Student: Which surface does this nanobody cover on the cold shock domain-containing protein from Bradyrhizobium?

Target: MPKGMVKLFKEDKGFGFIKPDTGGEDIFFHVTSLLPGVTPRPGDRVTFELGVDRRTGRSRADKVMMG

Starting nanobody: DVQLVESGGGLVQAGGSLRLSCAASGFTFDDDVDYWGRQAPGKGREWVSGIWIDDDRSAYASSVKGRFTISRDNAKNTLYLQMNNLKPEDTALYYCARREVSDSYGTRYVLHHWGQGTQVTVSS

Predicted starting complex, target first:
Amino acid sequence: MPKGMVKLFKEDKGFGFIKPDTGGEDIFFHVTSLLPGVTPRPGDRVTFELGVDRRTGRSRADKVMMG
Amino acid sequence: DVQLVESGGGLVQAGGSLRLSCAASGFTFDDDVDYWGRQAPGKGREWVSGIWIDDDRSAYASSVKGRFTISRDNAKNTLYLQMNNLKPEDTALYYCARREVSDSYGTRYVLHHWGQGTQVTVSS
């Protein structure tokens, strides 16, 4: 299961980025990829599913979970 | 329309256990997440636990991790919260909610559905 570290989360904009443990480009996630009430902070460890936004074709992280 | 009805609250002594239920009914376009929140008297609302509807992965607030377990019965469309080793600071109105997310024309729609809540009171 892919793992990484939260690079930033813009709560007011509803998105963030993950620095993947495998390296490469940072991975975008939308706030709806989190459970409600979870507010990730820079440096938090996460696991996620690697997906593709069907509208844009860009990579994104789905089902982002703390730990 | 989605309706959520909580039950299973009550008065319990510290160290005790309760199991909350949330019965869901009604029509929805897309289901995403079920979750529990709570509100103690004179305090703001606190997120407690959530579960992805399609694969049952879950998360917990640090204050309840290891003591509470969220679960779901898809056949009954019912969400549960097993609360063990209860403490007086767990006293609150517990409510369940359902978040729905829909993509349409590249635009996300987010809806939250809320129950009325069930009171949990933990005596010392």
């Amino acid at each position: 299961m892919p793992k990484g570290m939260v690079k930033l989360f813009k709560e007011d904009k509803g998105f963030g980025f993950i620095k993947p443990d495998t390296g490469g480009e940072d991975i975008f996630f939308h706030v709806t990829s989190l459970l409600p009430g979870v507010t990730p902070r820079p440096g938090d460890r996460v696991t996620f599913e690697l997906g593709v936004d069907r509208r844009t074709g860009r990579s994104r992280a789905d089902k982002v979970m703390m730990g | 329309d989605v309706q959520l009805v909580e039950s299973g609250g009550g008065l319990v002594q510290a160290g005790g256990s309760l199991r909350l239920s949330c019965a869901a009914s009604g029509f929805t376009f897309d289901d995403d997440v079920d979750y529990w929140g709570r509100q103690a008297p004179g305090k703001g609302r606190e997120w407690v636990s959530g579960i992805w509807i399609d694969d049952d992965r879950s998360a917990y607030a640090s204050s309840v991790k290891g003591r509470f377990t969220i679960s779901r019965d898809n056949a009954k469309n019912t969400l549960y919260l097993q609360m063990n080793n209860l403490k007086p600071e767990d006293t609150a109105l517990y409510y369940c909610a359902r978040r729905e997310v829909s993509d349409s024309y590249g635009t996300r729609y987010v809806l939250h559905h809320w129950g009325q809540g069930t009171q949990v009171t933990v005596s010392s």

Tutor: It covers the target's short helix at T32 and S33, the following loop from L34 to V38, and nearby H30, E49, K63 and M65. Numbering runs sequentially along each chain, without an antibody scheme. All structures and binding effects here are computed predictions, not experimental measurements.

Student: The starting nanobody is our parent until something beats it. What do the binder mutations G50->Y/R99->V/G106->L do?

Tutor: They are expected to hurt badly. In the parent, R99 hydrogen-bonds to the backbone of target T32 and L34, while G50 and G106 only graze target L35 and R55, respectively. The variant has no reliable docked position, and this round cannot separate the three mutations.

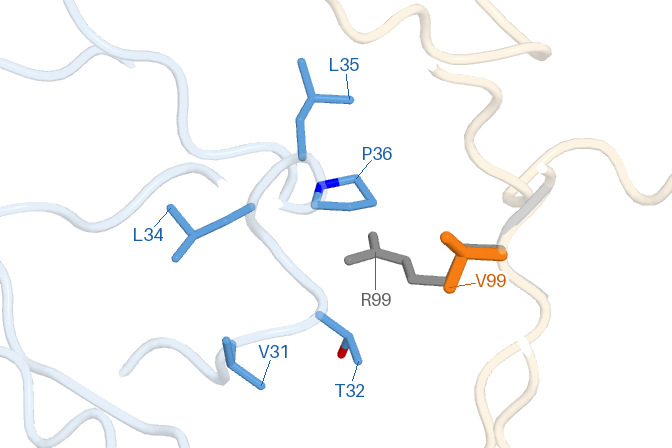
R99->V is overlaid on the parent's pose near target T32, L34 and P36, with the old side chain gray, the new one orange and target residues blue. Each close-up shows one of several predicted models, with close polar atoms joined by dashes; only those that persist from model to model count as bonds in the text.

Student: What about R99->H alone?

Tutor: Predicted affinity is far lower. Besides bonding to the backbone, this CDR3 arginine rests against target T32 and P36. The variant cannot be placed with confidence, but histidine is shorter and usually neutral, so it probably cannot reproduce those hydrogen bonds.

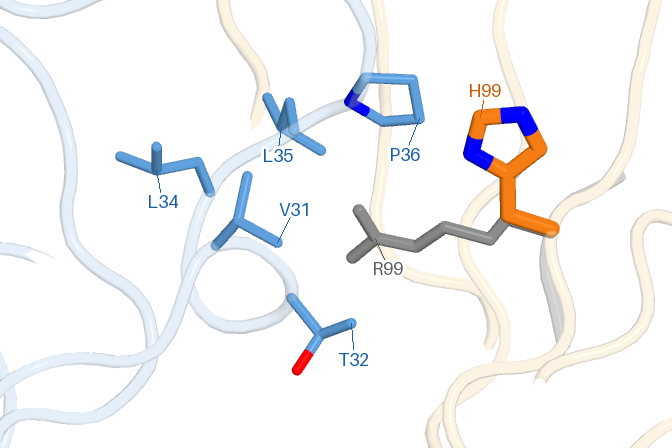
R99->H is overlaid on the parent's pose beside target T32, L34 and P36.

Student: And G50->L, in CDR2?

Tutor: It is computed to be highly unfavorable, with no dependable binding geometry. Glycine makes only glancing contact with target L35, yet that need not mean there is a cavity to fill. Its lack of a side chain may be what lets the target loop approach.

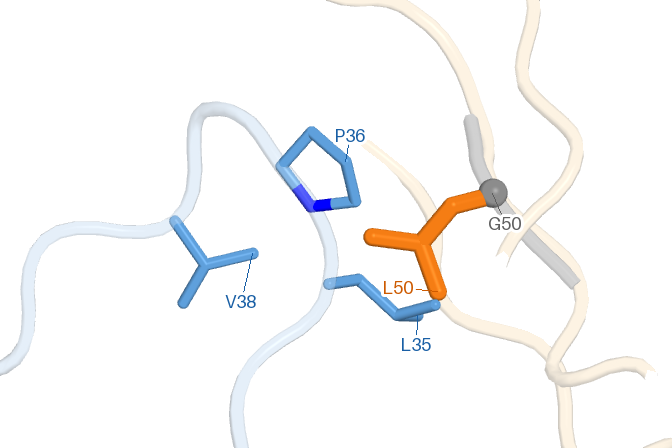
G50->L is overlaid on the parent's pose near target L35, P36 and V38.

Student: How does G50->L/Y105->W/R108->N fare?

Tutor: It is far inferior by the score. The parent's Y105 brushes target R55, and its R108 hydrogen-bonds to target H30 and T32. The new contacts are uncertain. Since G50->L is very damaging alone, we learn little about the other two.

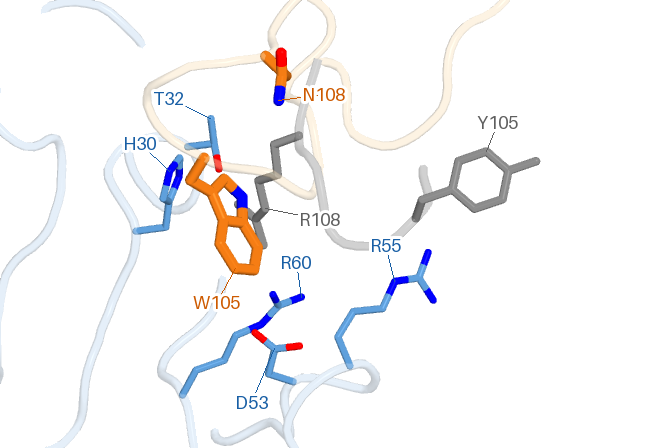
R108->N and Y105->W are overlaid on the parent's pose near target H30, T32 and R55.

Student: What happens with R57->Q?

Tutor: The predicted effect is strongly negative. In CDR2, R57 forms a salt bridge with target E49 and lies against target K63 and M65, despite sharing the lysine's charge. No trustworthy pose emerges for glutamine, which is neutral and cannot supply that salt bridge.

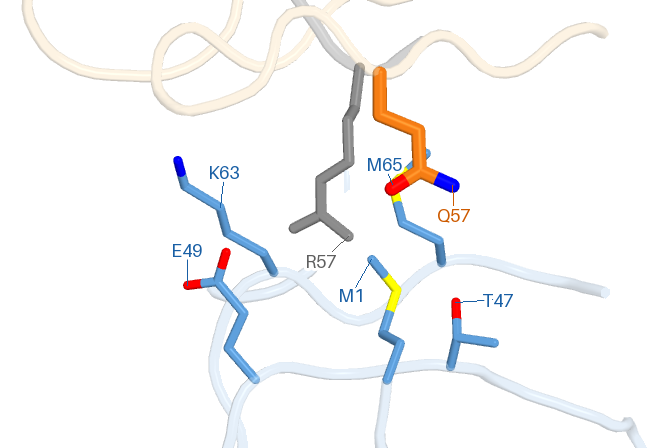
R57->Q is overlaid on the parent's pose beside target E49, K63 and M65.

Student: And R57->K?

Tutor: Predicted affinity is lower, though the drop is smaller than with glutamine. The docking is again uncertain. Positive charge may be part of what suits target E49, with arginine's reach and broad, flat tip adding something lysine lacks.

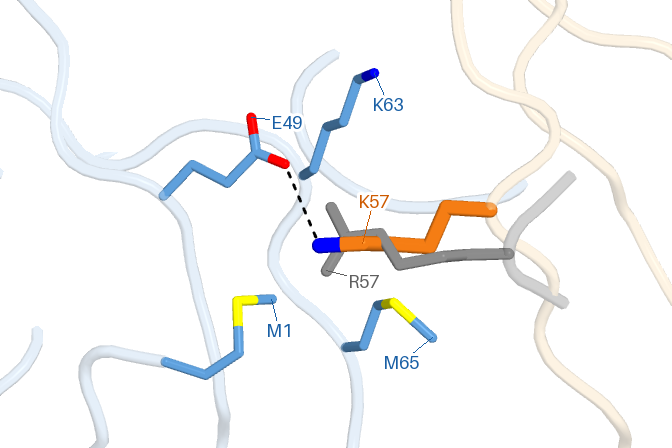
R57->K is shown with target E49, K63 and M65.

Student: What does Y35->P do in CDR1?

Tutor: It is expected to hurt greatly. The tyrosine sits against target P36, a common pairing of an aromatic ring with proline. The variant's placement is unresolved; it loses that aromatic surface and may also distort the binder's backbone.

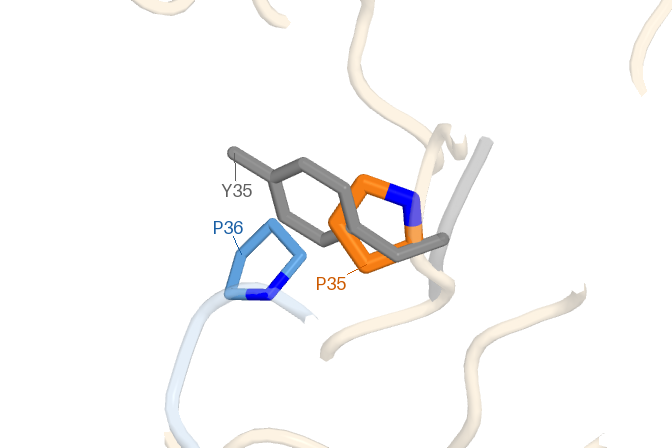
Y35->P is overlaid on the parent's pose next to target P36.

Student: How about W52->L/G106->A/R108->L?

Tutor: That combination is computed to be very unfavorable and yields no convincing pose. Binder W52 spans target S33, L34, L35, K63 and M65, a patch leucine probably cannot cover. But R108's hydrogen-bonding group goes too, and G106 changes near target R55, so the blame stays unassigned.

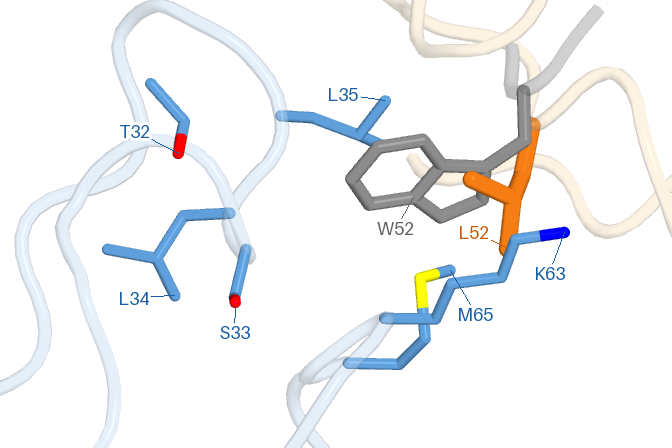
W52->L is overlaid on the parent's pose among target S33, L35, K63 and M65.

Student: What comes of D32->E/D55->F/R99->F?

Tutor: Predicted affinity is much lower. Binder D32 only skims target T32, but the phenylalanines replace D55, which pairs with target K63, and the backbone-binding R99. No new contacts can be trusted. Losing R99 is a plausible cause, given the histidine result.

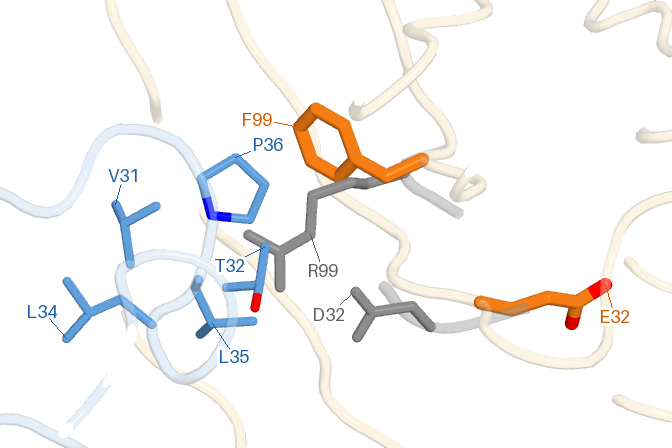
R99->F and D32->E are overlaid on the parent's pose near target T32, L34 and P36.

Student: And V33->M/G50->V/D55->Y?

Tutor: By the score, it is far inferior. The parent's V33 nestles against target L35 and P36, with G50 also near that leucine. Larger side chains could crowd the loop, and tyrosine removes D55's charge. Without a credible pose, these remain possibilities.

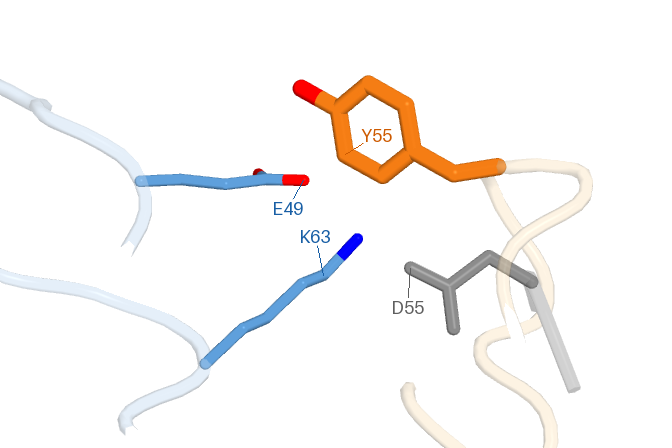
D55->Y is shown with target E49 and K63.

Student: What does E100->D do in CDR3?

Tutor: The predicted effect is strongly positive, and this variant becomes the parent. Neither residue keeps a steady contact with the target, so contacts do not explain the gain. The shorter side chain might influence how CDR3 holds neighboring R99.

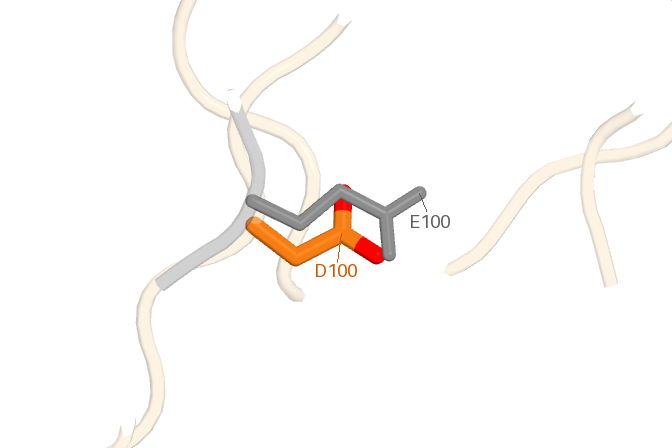
E100->D is shown with no target residue close enough to draw.

Student: On that parent, how does D30->Y/D55->T/R57->Q do?

Tutor: It is expected to hurt severely. Binder position 30 has no lasting target contact either way. T55 still touches target K63, and Q57 target M65, but their salt bridges to target K63 and E49 are gone. That suggests touch alone does not replace the charge pairing here.

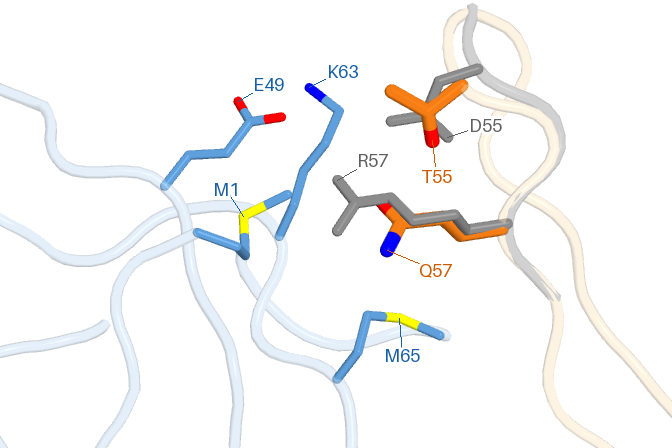
R57->Q and D55->T are shown with target E49, K63 and M65.

Student: What about D31->A/S58->A/V110->S?

Tutor: Predicted affinity is higher, so all three are carried forward. Binder position 31 has no stable contact before or after, and position 58 still grazes target L35 and M65. S110 touches target T32 less than valine does, and binder R108 loses its hydrogen bond to target H30. These changes offer no clear reason for the gain.

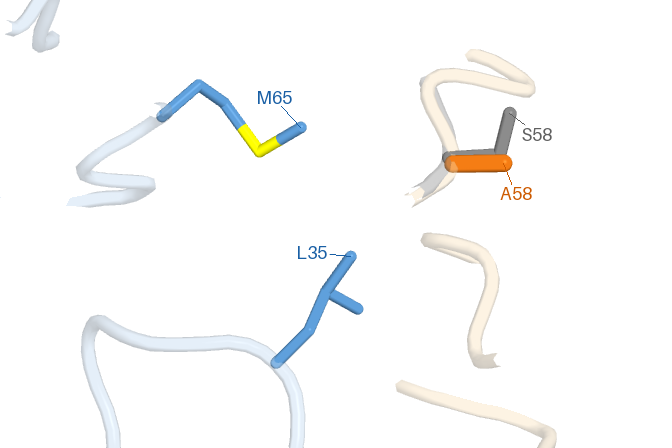
S58->A is shown with target L35 and M65.

Student: How does the round with D56->G/R108->L/Y109->H go?

Tutor: It is computed to be favorable, giving a new parent. Binder positions 56 and 109 make no consistent target contact in either design. L108 keeps the packing against target H30, gives up the hydrogen bond to target T32, and removes a positive charge near target R60. Less repulsion could explain the gain, though no mutation is isolated.

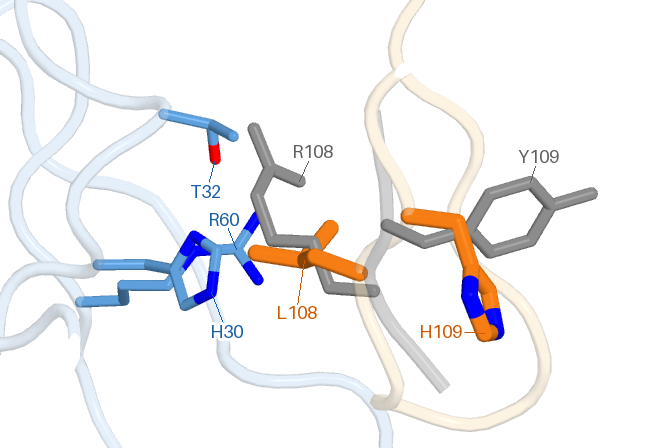
R108->L and Y109->H are shown with target H30, T32 and R60.

Student: What is the effect of D55->N?

Tutor: Predicted affinity is essentially unchanged, and the parent keeps D55. Asparagine gives up the salt bridge to target K63 but also removes a negative charge near target E49. Meanwhile, binder R57 trades its salt bridge to that glutamate for a hydrogen bond to target T47, and its charge no longer sits close to target K63. The gains and losses may cancel.

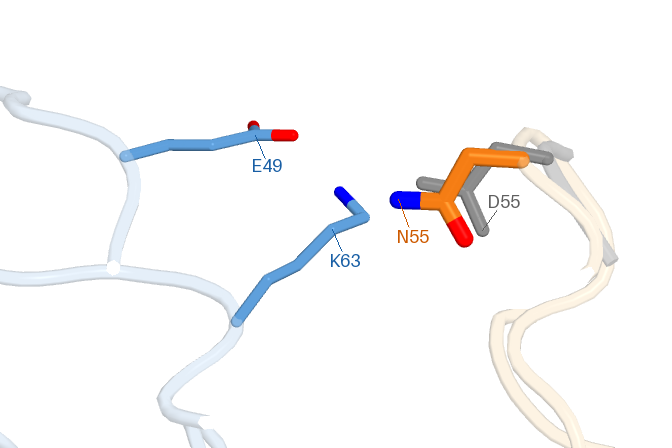
D55->N is shown with target E49 and K63.

Student: And W52->Y/L108->G/S110->K?

Tutor: The predicted effect is negative, and large. Y52 gains a hydrogen bond to the backbone of target S33 but no longer packs against target S33 and L34. G108 scarcely reaches target H30, while K110 leans on target T32. The lost packing plausibly outweighs the additions, though each mutation's share is unknown.

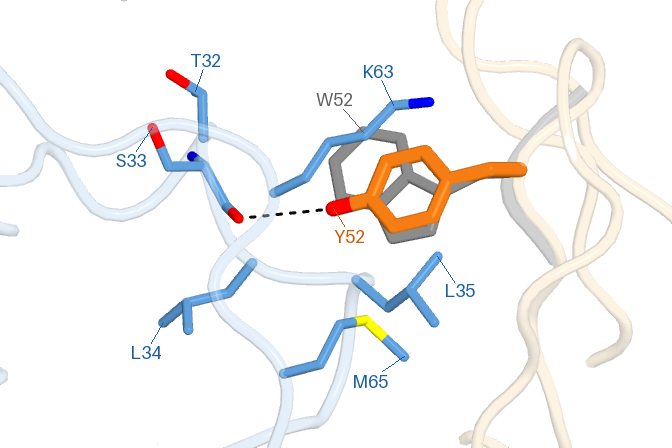
W52->Y is shown with target S33, L34, L35, K63 and M65.

Student: How does V33->A compare?

Tutor: It is about level by the score, so V33 stays. Alanine keeps contact with target P36 and loses it with target L35, while binder R99 picks up packing against that proline, perhaps compensating.

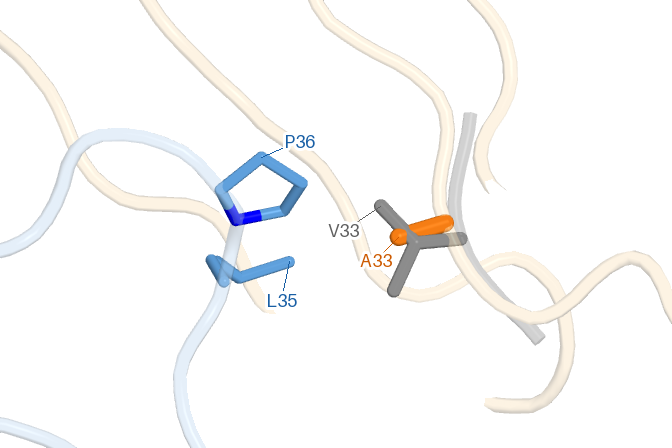
V33->A is shown with target L35 and P36.

Student: What happens with G50->N?

Tutor: It is computed to be strongly unfavorable. Where glycine just brushes target L35, asparagine leaves the complex without a reliable arrangement. Polar asparagine and nonpolar leucine each fare poorly alone, suggesting a need for space or for glycine's backbone freedom.

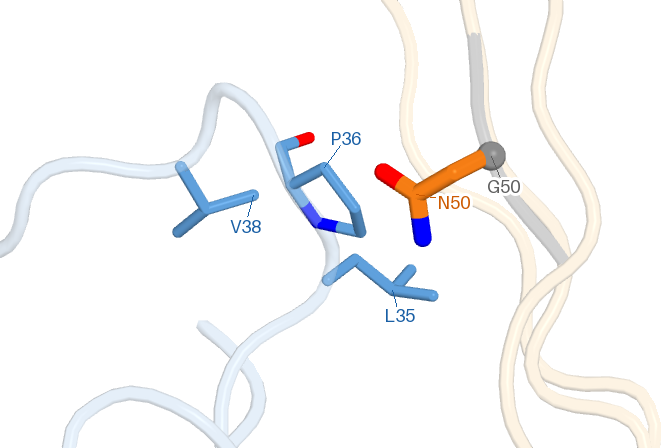
G50->N is overlaid on the parent's pose near target L35, P36 and V38.

Student: Which design is best overall?

Tutor: The one carrying D31->A/D56->G/S58->A/E100->D/R108->L/Y109->H/V110->S. It is far superior to the start by the score, and its interface is confidently predicted. The central contacts persist, and binder D103 now rests against target R54.

Final nanobody: DVQLVESGGGLVQAGGSLRLSCAASGFTFDADVDYWGRQAPGKGREWVSGIWIDDGRAAYASSVKGRFTISRDNAKNTLYLQMNNLKPEDTALYYCARRDVSDSYGTLHSLHHWGQGTQVTVSS

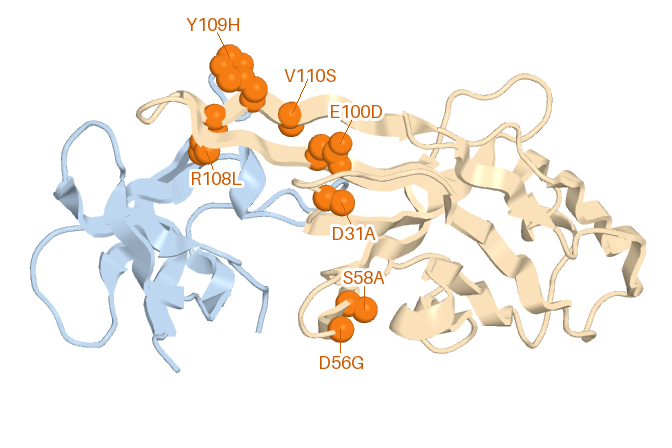
The whole final complex shows the target in pale blue and the binder in pale orange, with side chains that differ from the start as orange spheres.

Student: So what does this target want from a binder?

Tutor: The predictions favor nonpolar and aromatic surfaces around the target's L35 and P36 loop. The binder supplies Y35, the broad ring of W52, and valine or alanine at 33, with glycine at 50 apparently leaving room. Framework W47 also covers the loop and hydrogen-bonds to its backbone, though no round tests it.

On either side, they favor arginine at binder position 99, reaching the backbone of target T32 and L34, and at 57, beside target E49 and M65. Binder D54 and D55 pair with target K63, although asparagine is tolerated at 55. Aspartate is strongly preferred over glutamate at 100 despite making no steady contact, and leucine at 108, against target H30, is supported only as part of a combination.

The predictions argue against adding a side chain at binder position 50, replacing R57 or R99, or putting proline at 35. Shrinking W52 also looks risky, though it is only tried alongside other mutations.